# Mutating a minibinder against bleomycin resistance protein

The binder covers an acidic patch of bleomycin resistance protein, running from a helix, along a strand, to a short helical turn. Glutamate and aspartate side chains lie among nonpolar ones, including a valine and a proline.

Target: MVESNALVPELIVSDIERSLAFYCGILGFKVEYERPEDQFAFLSFGGSQLMLEQDWHSESPWRVGPLEPPYGRGINLSIACPDALALAAALNAAGHGLRNPVEERWYRSAHVLIGQRNFLVQDPDGYLLRFAEDLGTKPA

Starting binder, 65 residues: MTEEERIEQYEKLVRALKAGKTVFARREKHSGNPNYPPVKFTSERLSRIQKAKNIKNFVVEEVEE

A model of the two together, with the target as the first chain:
């Protein structure tokens, strides 16, 4: 049994096989468990978790209104990753363009600079993802 | 797998469930991949399993009484 985080987003997707190819096949997410008969999967990536469920249309209890691409308007998911450049390269190799390219930024926090390398990509249904790599600190 | 092989795997799965057995199966594209663990199918889920369109992507690995 996988232990759920206190917050786990669940995304309604148009085609769960396409979504699994994106998250697991390209990005390296792990399927912790799934119920294929429900068109449902529980995924993890370095401590982050998310659920996918294919739209059952009139039978989908999670639908709160009409769905049309891009899905997830007004939300984005920030996901920690160990290597933003490797993820971006995997996406590009698979023909998936980035919303925003990999950028490296350093922020002053007291007496150190805190570094991040991140990029933005939309999943197959348009859900916005930010992958953020922690670069640690350096002297200010 | 060929489409014929997918149909054979699906029919094997359903036949075992109709016989009251438990089936462990794994997605064909990811057989042996640790990111895709095997799935346990049980007979109480049979109606739902036959409704779902994606079950034909699984390869039966083990059948249990």
């Amino acid at each position: 049994m996988v232990e759920s985080n206190a917050l786990v987003p669940e995304l309604i997707v148009s085609d769960i096989e396409r979504s699994l190819a994106f998250y697991c096949g390209i990005l390296g997410f792990k399927v912790e468990y799934e119920r294929p008969e429900d068109q449902f999967a529980f995924l993890s990536f370095g401590g982050s978790q998310l659920m996918l469920e294919q739209d059952w249309h009139s039978e989908s209890p999670w639908r709160v209104g009409p769905l049309e691409p891009p899905y997830g308007r007004g939300i984005n998911l920030s996901i920690a990753c160990p290597d933003a450049l490797a993820l971006a390269a995997a996406l590009n190799a698979a023909g998936h363009g980035l919303r925003n390219p990999v950028e490296e930024r350093w922020y002053r926090s007291a007496h150190v600079l805190i570094g991040q390398r991140n990029f933005l990509v939309q999943d197959p249904d348009g859900y916005l993802l930010r992958f953020a790599e922690d670069l640690g600190t350096k002297p200010a | 797998m060929t489409e014929e092989e997918r149909i054979e795997q699906y029919e094997k799965l359903v036949r075992a469930l109709k016989a009251g057995k438990t089936v462990f199966a794994r997605r064909e594209k990811h057989s042996g991949n640790p990111n895709y663990p095997p799935v346990k199918f049980t007979s109480e889920r049979l109606s739902r399993i036959q409704k779902a369109k994606n079950i034909k992507n699984f390869v039966v690995e083990e059948v249990e009484e």

At the outset, the binder's R27 pairs with target E17 and E34, while its Y36 rests on C24 and V31. Binder V39, F41, I55 and F58 gather around target P36, and the binder's second helix faces E37 and D38.

Every structure and outcome here is a computed view of the interface, with no lab measurement behind it. Each trial mutates the parent, meaning the best design so far, and is compared with it.

## P34->L/R48->V/I49->F/K51->Y

What do four more hydrophobic side chains do? P34->L/R48->V/I49->F/K51->Y is predicted to be deleterious, and the binder finds no reliable pose. In the parent's second helix, R48 forms a salt bridge with target D38 and hydrogen-bonds to the E37 backbone, while I49 packs on E37. Valine cannot replace those polar interactions, although any of the mutations could contribute.

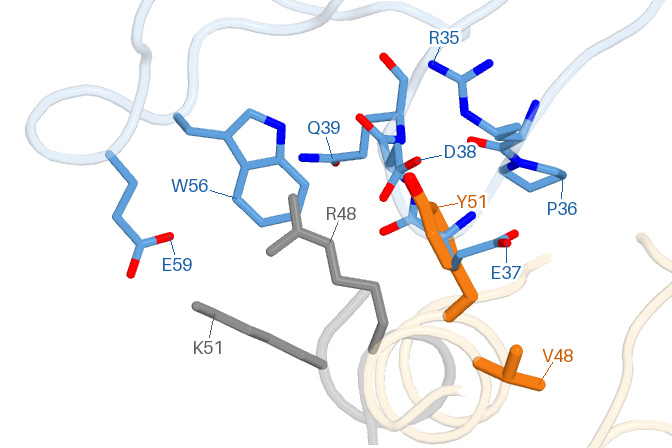
R48->V and K51->Y, laid onto the parent's pose near target E37, D38 and W56, with old side chains gray, new ones orange and target residues blue. The close-ups each come from a single predicted structure, whose polar contacts are dashed; only those that persist from model to model count as bonds in the text.

## P34->Q/Y36->F/F41->Y/R45->L

How does P34->Q/Y36->F/F41->Y/R45->L fare? It is predicted to be deleterious, leaving the placement uncertain. Leucine gives up the salt bridges from binder R45 to target E37 and D38. The aromatic swaps remove a hydroxyl near target V31 and add one near P36, so several explanations remain open.

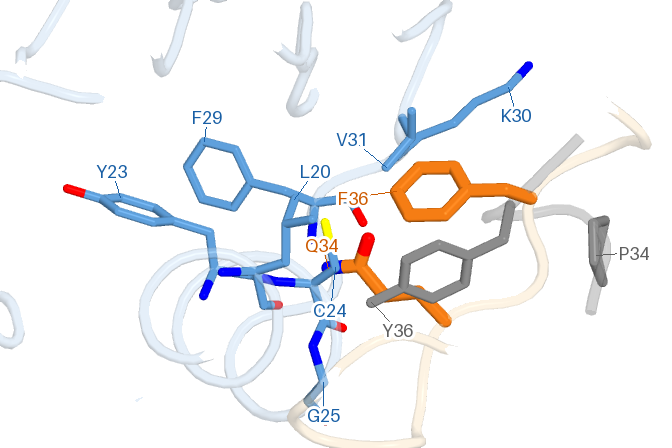
Y36->F and P34->Q on the parent's pose, near target C24, K30 and V31.

## R45->D

What if a charge on the second helix is reversed? R45->D is predicted to be deleterious, with no dependable pose. The arginine pairs with target E37 and D38, so an aspartate here probably turns attraction into repulsion.

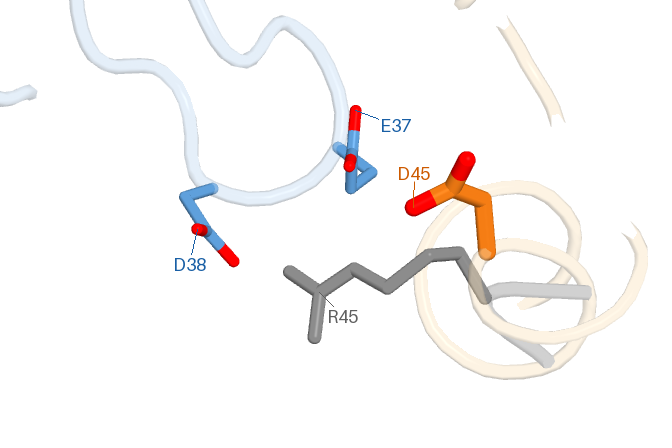
R45->D on the parent's pose, beside target E37 and D38.

## I49->T

And a smaller, more polar residue one turn along? The prediction for I49->T is deleterious, and the binding mode becomes unclear. Binder I49 packs against target E37, whose side chain has a nonpolar stem. Threonine keeps the branching but may offer too little hydrocarbon to cover that stem.

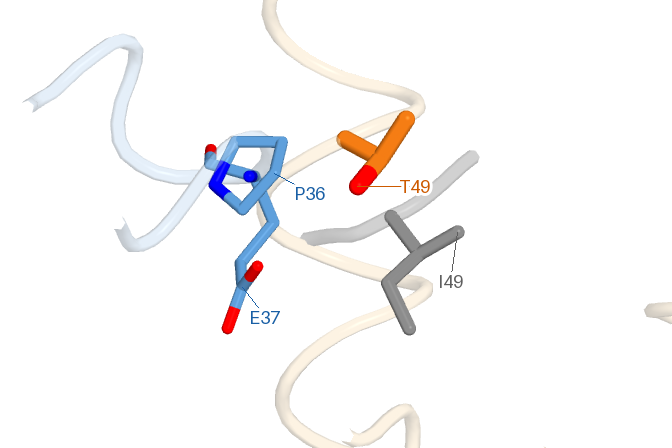
I49->T on the parent's pose, beside target P36 and E37.

## R27->Y/F41->L/R45->M/N57->M

What happens with R27->Y/F41->L/R45->M/N57->M? This set is predicted to be deleterious and yields no settled complex. Binder R27 and R45 can no longer form salt bridges with the acidic patch, and leucine replaces the ring on target P36. Either loss is a plausible cause; binder N57 only grazes target E17 in the parent.

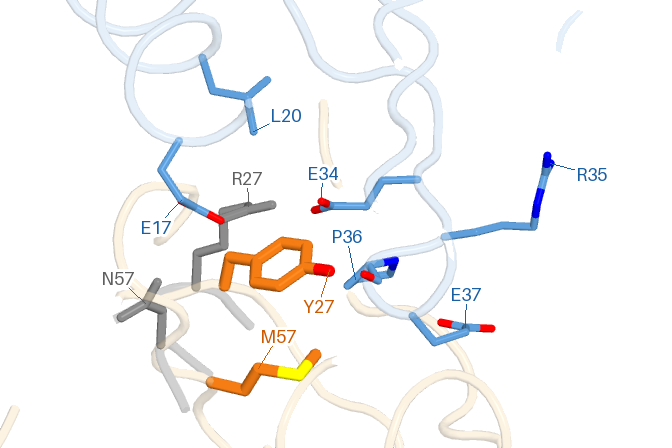
R27->Y and N57->M on the parent's pose, near target E17, E34 and P36.

## N35->D/V39->F/R45->D/K51->L

How about N35->D/V39->F/R45->D/K51->L? The combination is predicted to be deleterious, without a trustworthy pose. Phenylalanine adds bulk where binder V39 meets target E34 and P36, and aspartate replaces the N35 lying against target K30. But R45->D is unfavorable by itself, so we learn little about its companions.

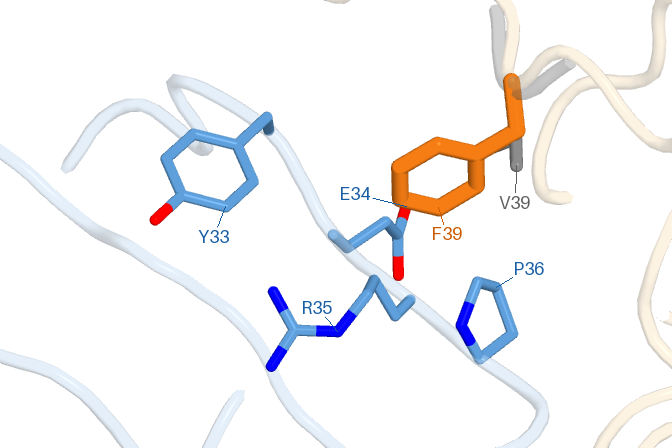
V39->F on the parent's pose, near target E34 and P36.

## K29->M/H30->F/R45->Q

What comes of changing two loop residues along with position 45? K29->M/H30->F/R45->Q is predicted to be strongly beneficial and becomes the parent. Binder K29 and H30 had no consistent contacts. Now M29 packs on target E17, L20 and A21, and F30 on C24, plausibly burying the helix's nonpolar face.

Binder Q45 still lies against target E37 without the salt bridges, so arginine is dispensable in this setting. Elsewhere, binder Y36 gains a hydrogen bond to the target's F29 backbone, while binder N35 loses its backbone bond to V31. No single mutation can be given the credit.

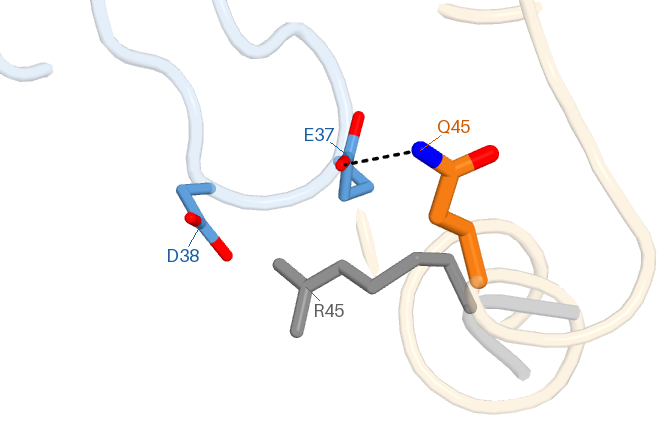
R45->Q beside target E37 and D38.

## R27->Y/Y36->I/F41->I/I55->W

Where does R27->Y/Y36->I/F41->I/I55->W lead? It is predicted to be strongly deleterious, with no convincing placement. Tyrosine lacks the charge that binder R27 presents to target E17 and E34, and isoleucine cannot make Y36's side-chain hydrogen bonds. Two side chains around target P36 also change shape, so the causes are entangled.

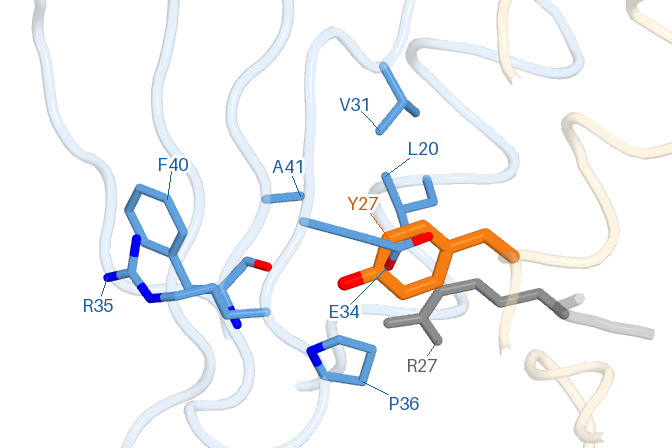
R27->Y on the parent's pose, near target L20, E34 and P36.

## N35->D/I49->L/A52->S/N54->S

What do four fairly conservative swaps do? N35->D/I49->L/A52->S/N54->S is predicted to be beneficial, and all four are carried forward. Binder A52 had packed on target E37 and Q39, while N54 touched E17 and hydrogen-bonded to target Q54. Both serines now hydrogen-bond to the target's P36 backbone, which their short polar side chains may suit. Binder L49 only brushes E37, as isoleucine did, and position 35 stays without a steady partner.

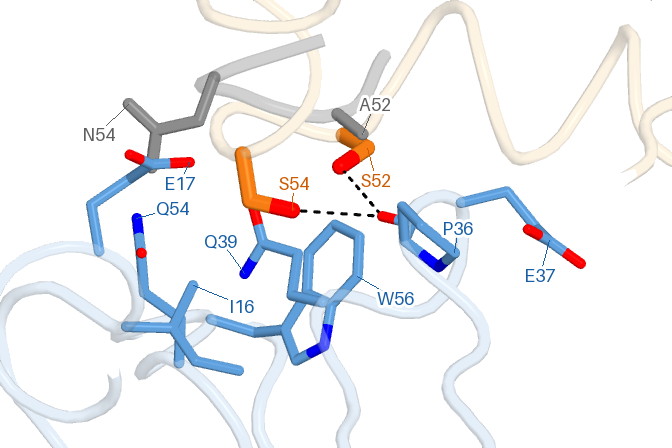
N54->S and A52->S near target P36, E37 and Q39.

## R27->H/F30->R/Y36->I/I55->Q

What is the effect of R27->H/F30->R/Y36->I/I55->Q? It is predicted to be highly deleterious, and no clear pose emerges. The binder gives up both aromatic rings on target C24 and V31, a nonpolar spot that probably suits arginine poorly. Histidine, shorter and mostly uncharged, is also an unlikely substitute for R27 between target E17 and E34.

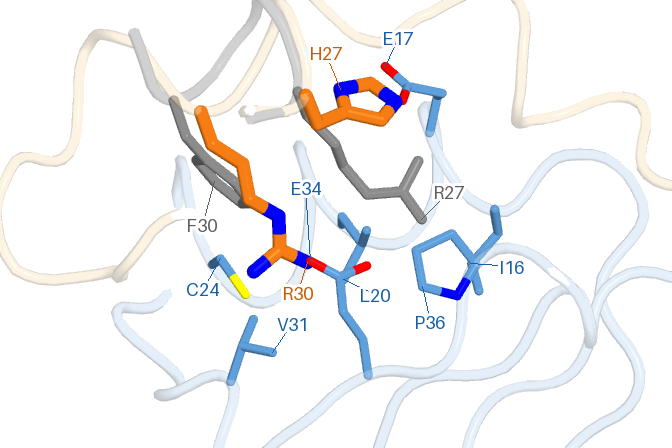
R27->H and F30->R on the parent's pose, near target E17, C24, V31 and E34.

## E28->P/Q50->E/F58->L

How does the binder respond to E28->P/Q50->E/F58->L? The predicted effect is strongly deleterious. Binder positions 28 and 50 have no stable target contact before or after, and L58 still touches target P36. Yet binder F30 leaves C24, and S52 loses its hold on P36 and E37, although S54 gains a hydrogen bond to Q39. Proline may reshape the loop, or leucine may loosen the packing; the contacts do not decide it.

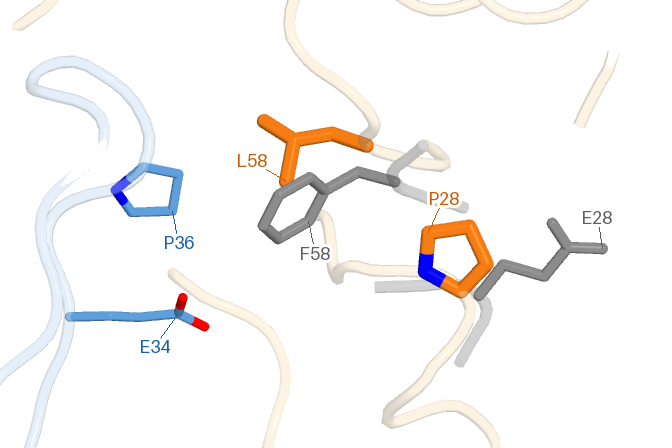
F58->L and E28->P, with target E34 and P36.

## Y36->G/S52->Y/S54->N/F58->W

What about glycine, asparagine and two large rings? Y36->G/S52->Y/S54->N/F58->W is predicted to be severely deleterious, leaving the complex ill-defined. Glycine removes the binder ring that covers target C24, K30 and V31. Both serines bonded to the target's P36 backbone go too, and the new tyrosine and tryptophan may crowd that proline.

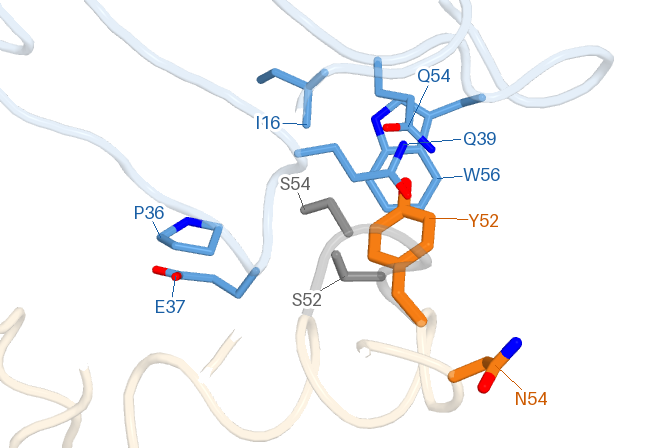
S52->Y and S54->N on the parent's pose, near target P36, E37 and Q39.

## K40->E

Does reversing a charge on the second strand matter? K40->E is predicted to be neutral, so the parent stays. Neither side chain makes a lasting target contact, which probably explains the tolerance. Binder F30 slips off target V31, with little apparent cost.

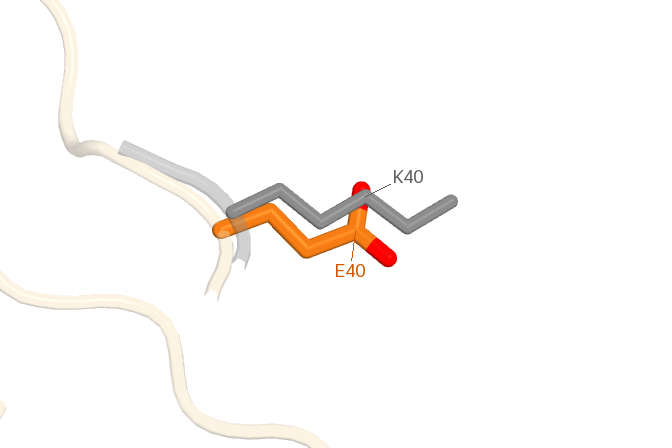
K40->E, with no target residue close enough to be drawn.

## I55->K

What does a lysine do in the loop after the second helix? I55->K is predicted to be beneficial and joins the parent. Binder I55 packed on target P36, whereas K55 has no regular partner, and binder S54 also loses its packing on Q39. The contacts do not explain the gain, though extra positive charge near an acidic surface might help.

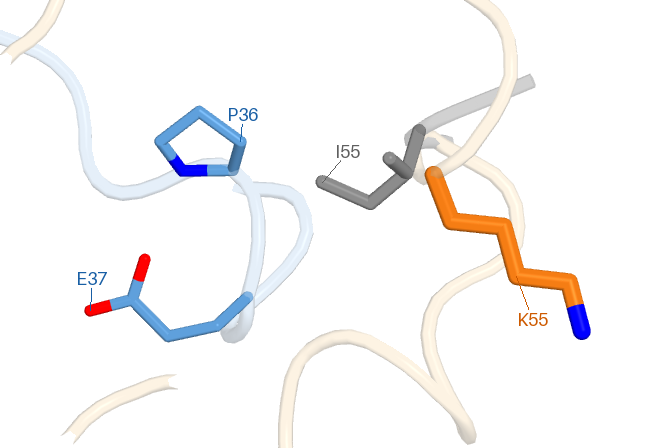
I55->K near target P36 and E37.

## M29->S/F41->H/F58->L

What follows from three smaller side chains? M29->S/F41->H/F58->L is predicted to be strongly deleterious, and the binder has no well-defined position. Binder M29 covers target E17 and L20, while F41 and F58 both press on P36. The replacements offer less nonpolar surface at both sites, a likely cost that cannot be assigned to one mutation.

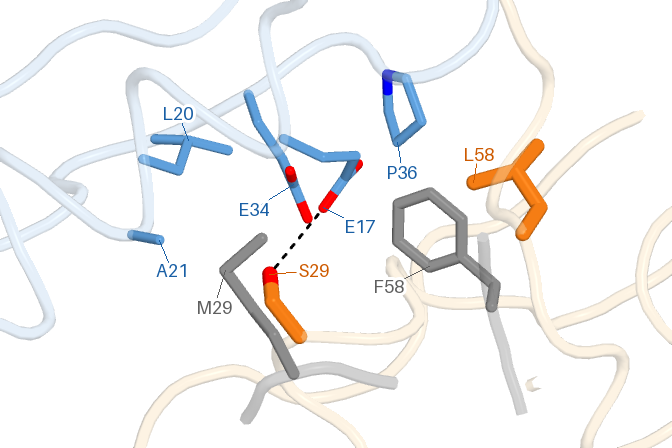
M29->S and F58->L on the parent's pose, near target E17, L20, E34 and P36.

## L49->I/S52->A/S54->N

What if three positions return to their starting residues? L49->I/S52->A/S54->N is predicted to be strongly deleterious. Binder I49 packs on target E37 as leucine does, but A52 loses the hydrogen bond to the P36 backbone and touches Q39 instead. Binder N54 leaves P36 for target E17 and Q54, and the distant F30 and Y36 lose some packing. Since D35 remains, the earlier gain probably came from within this trio.

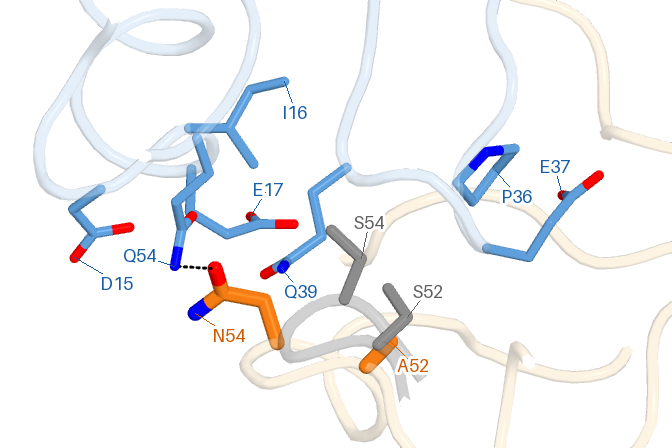
S54->N and S52->A near target E17, P36, Q39 and Q54.

## What this target wants

The best design carries K29->M/H30->F/N35->D/R45->Q/I49->L/A52->S/N54->S/I55->K. Its modelled interface is confident, and it is predicted to be a large improvement on the start.

Final binder: MTEEERIEQYEKLVRALKAGKTVFARREMFSGNPDYPPVKFTSEQLSRLQKSKSKKNFVVEEVEE

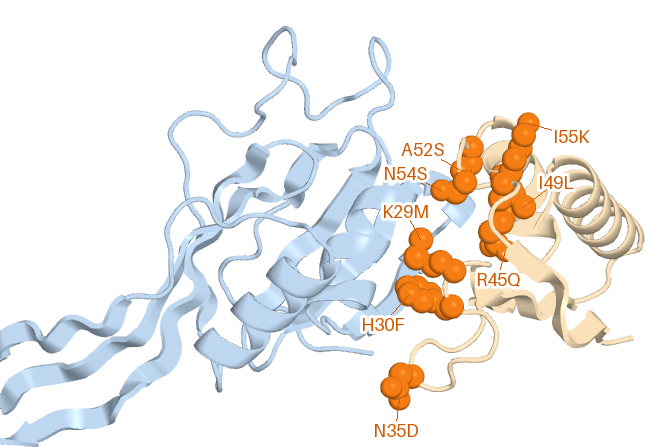
The final complex, with the target pale blue, the binder pale orange and side chains that differ from the start as orange spheres.

The predictions favor nonpolar cover at two sites. Binder M29, F30 and Y36 lie over target L20, C24 and V31, while binder V39, F41 and F58 surround P36. Near that proline they favor small polar residues, with binder S52 bonding to its backbone and S54 alongside.

On the acidic surface, the favored design keeps binder R27 paired with E17 and E34, and R48 with D38, despite the nearby target R35. Binder Q45 and L49 pack on E37, K53 hydrogen-bonds to Q39 and H57, and N57 to E17. Lysine is preferred to isoleucine at binder position 55.

The clearest things to avoid in the binder are aspartate at 45 and threonine at 49, each predicted to be deleterious alone. The predictions also favor keeping R27, the aromatic rings and the serines, though that evidence comes from combined mutations.